# Tuning a helical minibinder against a bacterial oxidoreductase domain

The target is an oxidoreductase molybdopterin-binding domain-containing protein from Bacillales: MTKQLPPGQFETEKWPILHEGDVYQFDESTWEFRLFGDVKEEVTLSYRQVMELPKTISTIDMHCVTTWSKFDTTFEGIAFREFLRFVELEPDVKYVKIYGYLNGDRFGYSANLPLEALMGDDALFVYRWKDKHHDWQDISPKHGYPLRFIPPASFYLWKGAKWASGIRFMKKDEPGYWEQRGYSMTANPFKEERFANPAGTFKLW

The starting design is a 71-residue minibinder: NRARERLDYLERELKMRKEFKPRIEDGDIFAKSIKTIMKRLKHLLKRTGNPEIRKRIKRLYRLAKELIKNQ

Predicted structure:
Amino acid sequence: MTKQLPPGQFETEKWPILHEGDVYQFDESTWEFRLFGDVKEEVTLSYRQVMELPKTISTIDMHCVTTWSKFDTTFEGIAFREFLRFVELEPDVKYVKIYGYLNGDRFGYSANLPLEALMGDDALFVYRWKDKHHDWQDISPKHGYPLRFIPPASFYLWKGAKWASGIRFMKKDEPGYWEQRGYSMTANPFKEERFANPAGTFKLW
Amino acid sequence: NRARERLDYLERELKMRKEFKPRIEDGDIFAKSIKTIMKRLKHLLKRTGNPEIRKRIKRLYRLAKELIKNQ
Repeated sequence: MTKQLPPGQFETEKWPILHEGDVYQFDESTWEFRLFGDVKEEVTLSYRQVMELPKTISTIDMHCVTTWSKFDTTFEGIAFREFLRFVELEPDVKYVKIYGYLNGDRFGYSANLPLEALMGDDALFVYRWKDKHHDWQDISPKHGYPLRFIPPASFYLWKGAKWASGIRFMKKDEPGYWEQRGYSMTANPFKEERFANPAGTFKLW
Repeated sequence: NRARERLDYLERELKMRKEFKPRIEDGDIFAKSIKTIMKRLKHLLKRTGNPEIRKRIKRLYRLAKELIKNQ
């Protein structure tokens, strides 16, 4: 069986870190996960409450905007949809932001995604992984311990979030961290949607 | 035209990588990431005769080599 590389990508069997930065220091007693925005009542969950949710095991390909692709990584985590049990969404919620830690701010990173894309087993907040070269192991602190959002493979990996901290529910699509810095709102690797383009989605290659 | 748009795109990719601090054991993957850009620059160089565009391609190619060398 042959997997197709998205345009401009090369395959790697490693899970690299190409931009090391400040690493979130986990403290269970202060850790929280917020569900907020266009919901009837906002909810804050403890680490225990999150880790008691049903678990999903899913194999998800990762495509990084910086051109590496890693196929067949198997994750254990909590599907995005499991968090919906805690909130009643307002009418016409169509989008979310997934938040994570960045540079001293528990909510300093965000990425926007359409809600409809996150309802399957391939939108996952993960804490363990394996592949053909590695047995089950915890996500390392540099990869997002204790909890990292892995987006469906129809999105570049930046649509995930290391050190995940919350979900904001939105009626209108609002740009996250990288989108505010010129990256695309849609991030589809198979259309090579790396950058925002005022002229639209012209195929360059 | 299309060559200019492709160069703008590749320049944005290189600018993005200038800010990267790869983990030491991932230097090979960082280099490969830059080499994918260099491959596309070479492709454009073979297909354009415009002197200004060729000069820009060569400049970006040198930048890419420097990024690989400095990791």

The site is mostly loops. The binder's first helix lies against target Y183, E192, R194, F195, L204 and W205, its connecting loop meets target K14, P16 and I17, and its second helix reaches target F10, T66, T67 and W68.

All structures and binding outcomes here come from a model, and none is measured. Replacements are always in the binder. Each trial is compared with the parent, the best design so far, and is carried forward only if it becomes the new parent.

## 1. P22->D/E25->Y

P22 rests on target L18, and the backbone of E25 hydrogen-bonds to target K14. Predicted binding is essentially unchanged, so the parent stays. D22 finds no stable partner, while Y25 lies against target I17 and H19, perhaps offsetting the loss.

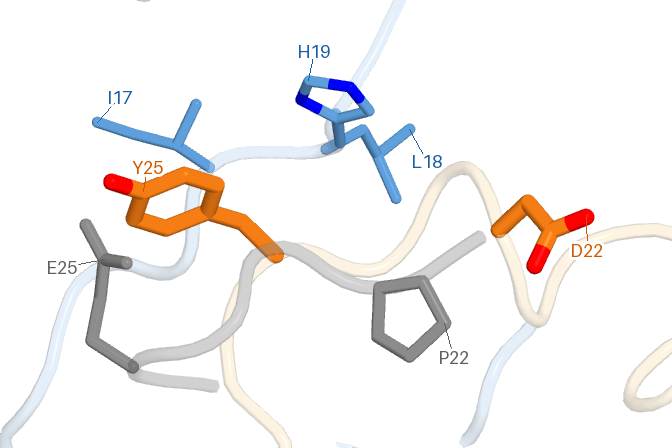
E25->Y/P22->D near target I17, L18 and H19, with the old binder overlaid on the new pose, old side chains gray, new ones orange and target residues blue. Here and below, any dashes link polar atoms that lie close in one sampled model; the description keeps to bonds found in a majority of the models.

## 2. R6->F/Y9->S

R6 contacts target L204 and W205, and Y9 hydrogen-bonds to target E192 and R194. The design is level with the parent by the score. F6 disengages, S9 only grazes target F195, and the binder's other contacts with target W205 disappear. The contacts do not explain this tolerance.

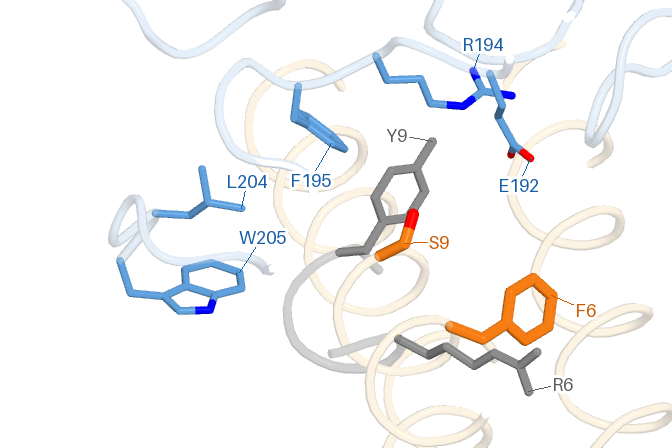
Y9->S/R6->F beside target E192, R194, F195, L204 and W205.

## 3. K21->W/I29->F

K21 makes backbone hydrogen bonds with target L18 and E20, while I29 nestles among target F10, K14, P16, L18 and W68. Predicted affinity falls. W21 has no lasting contact, and F29 exchanges target L18 for T12. A rigid ring may fit this patch less well than isoleucine.

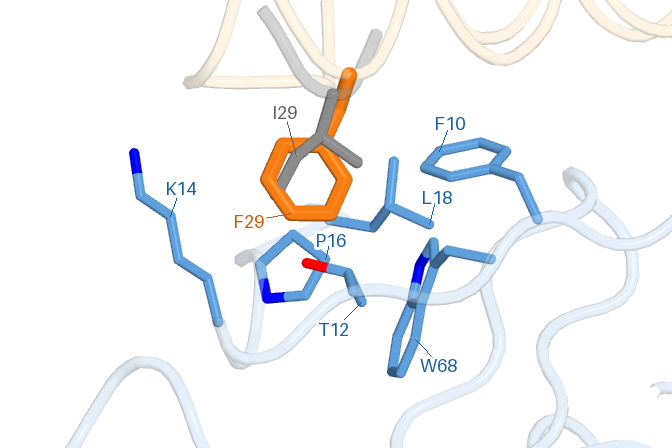
I29->F among target F10, T12, K14, P16, L18 and W68.

## 4. I24->N/R40->L

I24 brushes target E20, while R40 forms a salt bridge with target E192 and lies on W205. The design is far less likely to bind, by the model, which cannot place it reliably. Leucine cannot form that bridge, a possible cause, though N24 may also disturb the loop.

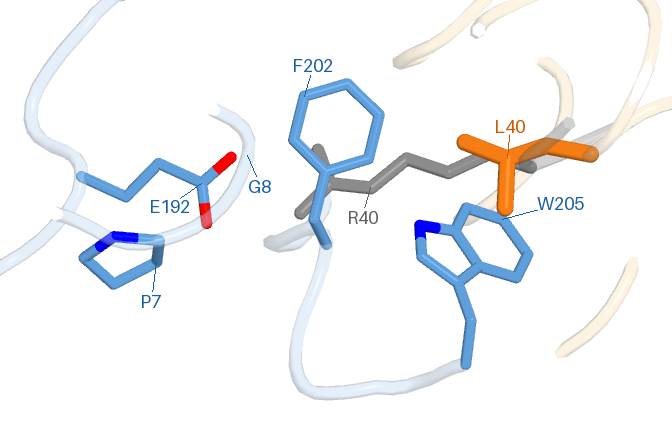
R40->L with target P7, G8, E192, F202 and W205.

## 5. K21->E/I24->M

K21 bonds through its backbone to target L18 and E20, and I24 makes only glancing contact with E20. Computed binding goes up, and this design becomes the parent. E21 holds no steady contact, but M24 reaches target L18 and binder E25 now meets target K142. The gain may come from the loop settling differently, though neither replacement can be credited alone.

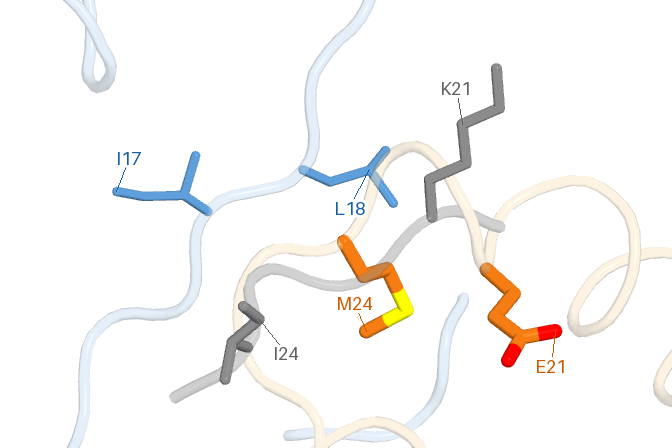
I24->M/K21->E near target I17 and L18, with the old binder overlaid on the new pose.

## 6. R6->L/D26->Q

R6 hydrogen-bonds to the backbone of target L204, and D26 pairs with the charge of target K14. Predicted binding is weaker. L6 keeps its packing without the hydrogen bond, and neutral Q26 gives up the salt bridge. Since R6 was dispensable in trial 2, the lost charge is the likelier cause.

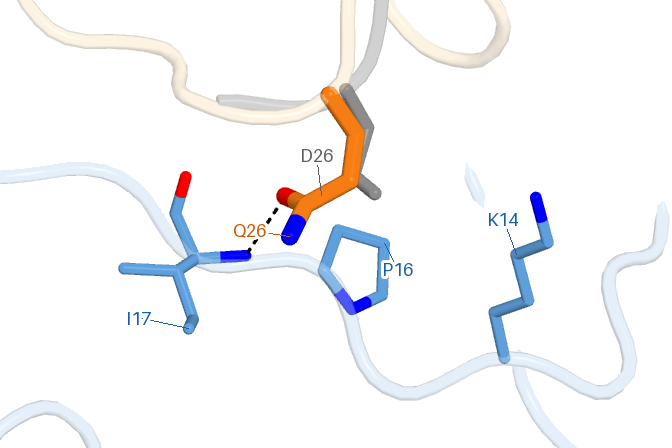
D26->Q beside target K14, P16 and I17.

## 7. R2->Q/M16->L

R2 skims target K203, while M16 spans target V65, Y183 and F195. The result is inferior by the score. Q2 makes no stable contact, and L16 retains only Y183. Shorter, branched leucine probably cannot follow this hydrophobic surface as methionine does.

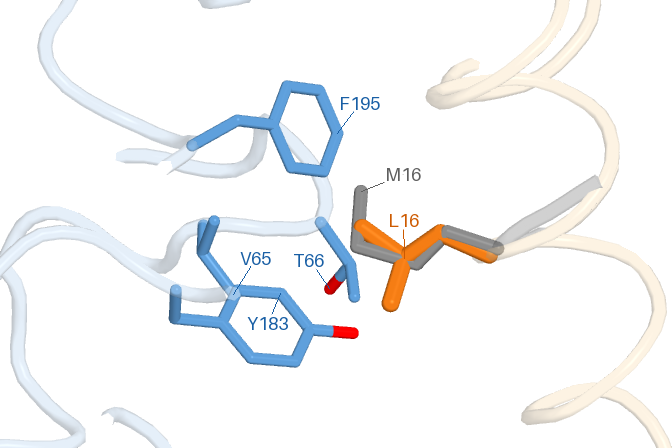
M16->L with target V65, T66, Y183 and F195.

## 8. R12->L/R23->T

R12 lies on target F195 and hydrogen-bonds to the backbone of G182 and A196. R23 contacts target L18 and H19 and forms a salt bridge with E20. Predicted affinity falls sharply. L12 still packs on F195 and T23 keeps a backbone bond to H19, but both arginines' polar side-chain links vanish, which plausibly explains the drop.

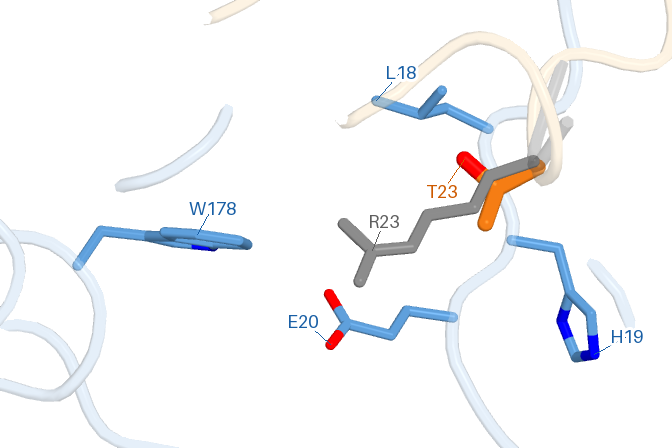
R23->T near target L18, H19, E20 and W178.

## 9. R12->Y/T36->Y

R12 grips the target backbone at G182 and A196, and T36 touches target F10. Computed binding goes down steeply. Y12 keeps only the F195 contact, while Y36 leaves F10 for target G8 and a hydrogen bond to E192. That new bond apparently cannot make up for those lost.

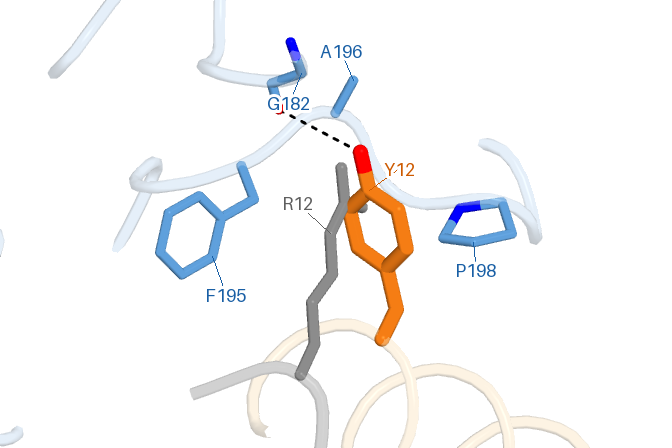
R12->Y beside target G182, F195, A196 and P198.

## 10. R12->Y/E25->A

R12 bonds to target G182 and A196. In this parent, E25 hydrogen-bonds to target I17 and H19 and forms a salt bridge with K142. The model rates binding less likely. Y12 again lacks the backbone bonds, and A25 only grazes I17, so either could contribute. The drop is smaller than in trial 9, suggesting that Y36 carried its own cost there.

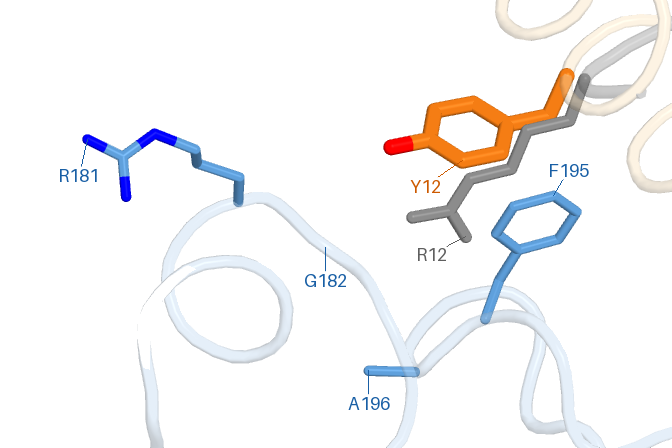
R12->Y with target R181, G182, F195 and A196.

## 11. I29->M/S33->F

I29 contacts target F10, T12, K14, P16 and W68, while S33 sits lightly against F10, T66 and T67. Predicted binding is much weaker. M29 loses K14, F33 presses on both threonines, and binder R17 and E25 lose contacts. The bulky ring may push the binder out of position.

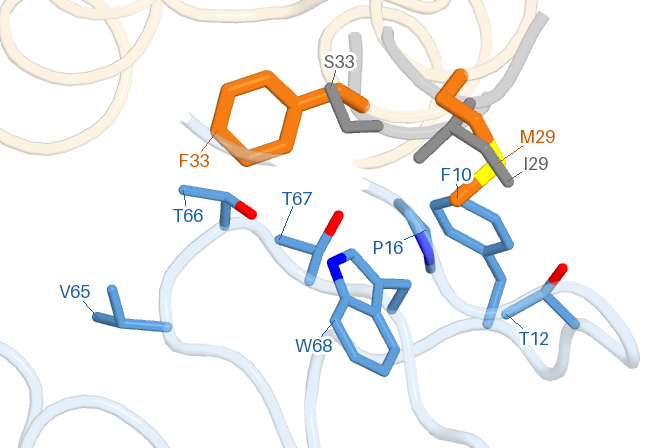
I29->M/S33->F among target F10, T12, P16, V65, T66, T67 and W68.

## 12. R23->H/E25->R

R23 pairs with target E20, and E25 with target K142. By the score, the design is far inferior. H23 loses its salt bridge. R25 takes over the pairing with E20 but brings a positive charge close to K142. The original arrangement of charges appears to suit the target better.

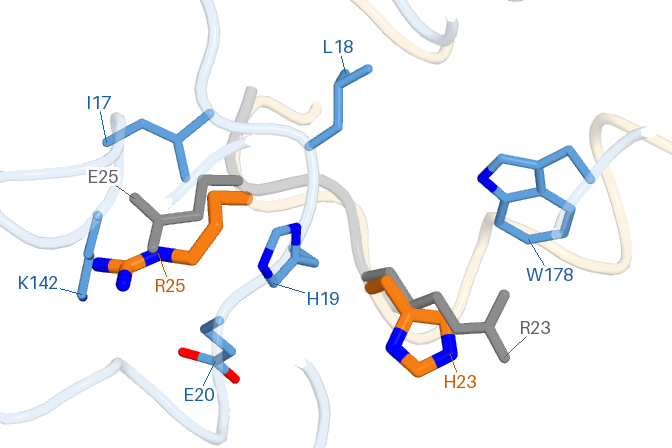
E25->R/R23->H near target I17, L18, H19, E20, K142 and W178.

## 13. R12->H/E13->R

R12 bonds to the target backbone, and E13 pairs with target R194 while lying near like-charged E192. Predicted affinity drops a long way. R13 pairs with E192 but approaches R194, trading one repulsion for another. H12 lacks the backbone bonds, again suggesting a need for arginine's reach and hydrogen-bond donors.

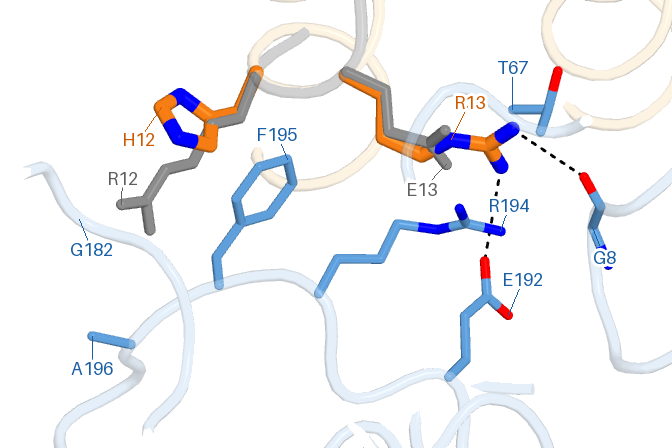
E13->R/R12->H with target G8, T67, G182, E192, R194, F195 and A196.

## 14. F20->Y/D26->P

F20 sits among target L18, T66, W178 and Y183. D26 pairs with target K14 and hydrogen-bonds to the backbone of I17. Computed binding goes down heavily. Y20 gains a hydrogen bond to Y183, but P26 keeps only a contact with target P16, and neighboring loop contacts fade. Proline probably costs both the charge pair and the loop's shape.

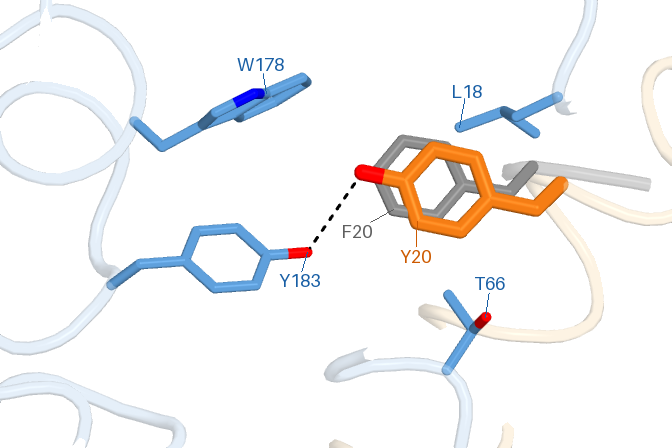
F20->Y among target L18, T66, W178 and Y183.

## 15. R17->F/K32->Q

R17 touches target T66 and lies near like-charged R194, while K32 rests on target F10. Predicted binding is stronger, and this design becomes the parent. F17 covers target T66 and T67, Q32 keeps F10, and binder S33 hydrogen-bonds to both threonines, although binder M24 leaves target L18. Wider packing and relief of repulsion are plausible causes, but the two replacements are not separated.

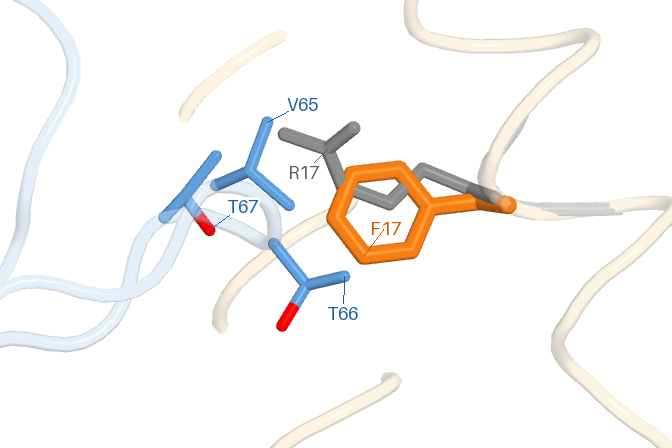
R17->F beside target V65, T66 and T67.

## 16. F17->D/I29->Q

F17 covers target T66 and T67, and I29 occupies the patch around target F10, P16 and W68. The design is inferior by the score. D17 scarcely reaches T66, and Q29 hydrogen-bonds to target T12 but loses K14 and W68. Both positions seem to favor nonpolar packing.

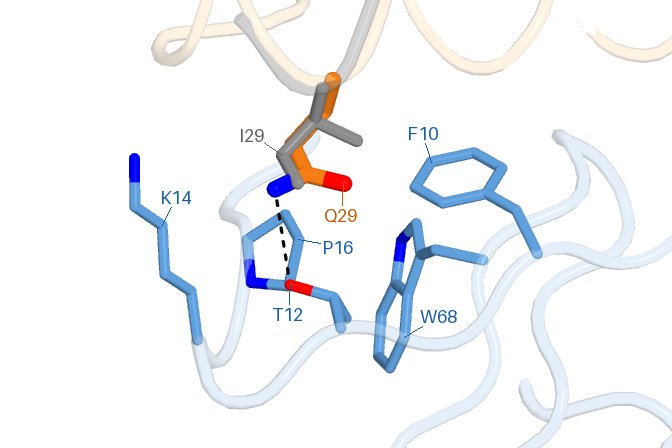
I29->Q with target F10, T12, K14, P16 and W68.

## 17. R40->K/L44->F

R40 pairs with target E192, and both R40 and L44 lie on target W205. Predicted affinity falls. K40 keeps W205 but misses the salt bridge, and F44 makes no lasting contact. Positive charge alone may be insufficient without arginine's reach.

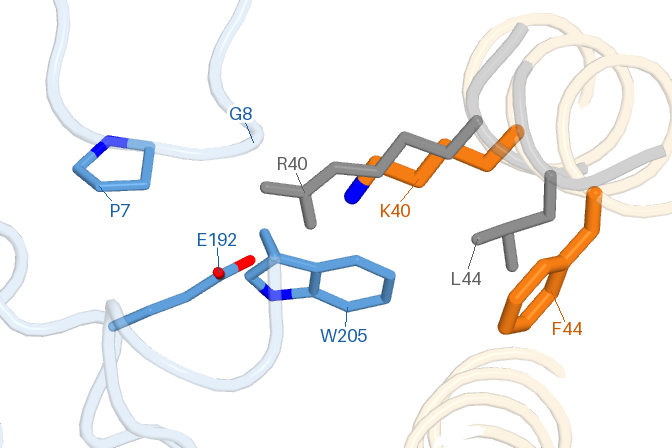
R40->K/L44->F near target P7, G8, E192 and W205.

## The resulting design

The best design, from trial 15, carries R17->F/K21->E/I24->M/K32->Q: NRARERLDYLERELKMFKEFEPRMEDGDIFAQSIKTIMKRLKHLLKRTGNPEIRKRIKRLYRLAKELIKNQ

It is far superior to the start by the score, and its interface is predicted with confidence.

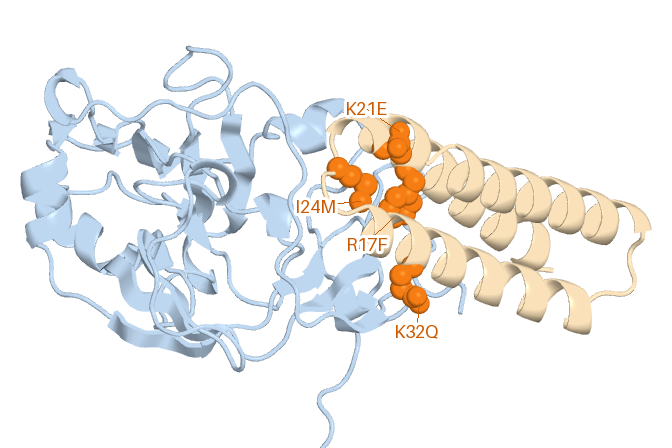
The final complex, with the target pale blue, the binder pale orange and side chains that differ from the start as orange spheres.

## What the target wants

Because replacements come in pairs, preferences at single positions are inferences. The predictions favor a nonpolar center: binder M16 on target V65, Y183 and F195, binder F17 on target T66 and T67, binder F20 on target L18 and W178, and binder I29 on target F10, P16 and W68. Small, polar binder S33 suits the two threonines.

Around this center, they favor well-placed charges. Binder R12 reaches the target backbone at G182, while binder E13, R23, E25, D26 and R40 pair with target R194, E20, K142, K14 and E192, respectively. Binder positions 6, 9 and 22 appear more tolerant, at least in the starting design.

The predictions argue against replacing arginine at binder positions 12, 23 or 40, removing the acid at 26, placing positive charge near target K142 or R194, and putting bulky rings at binder positions 29, 33 or 36.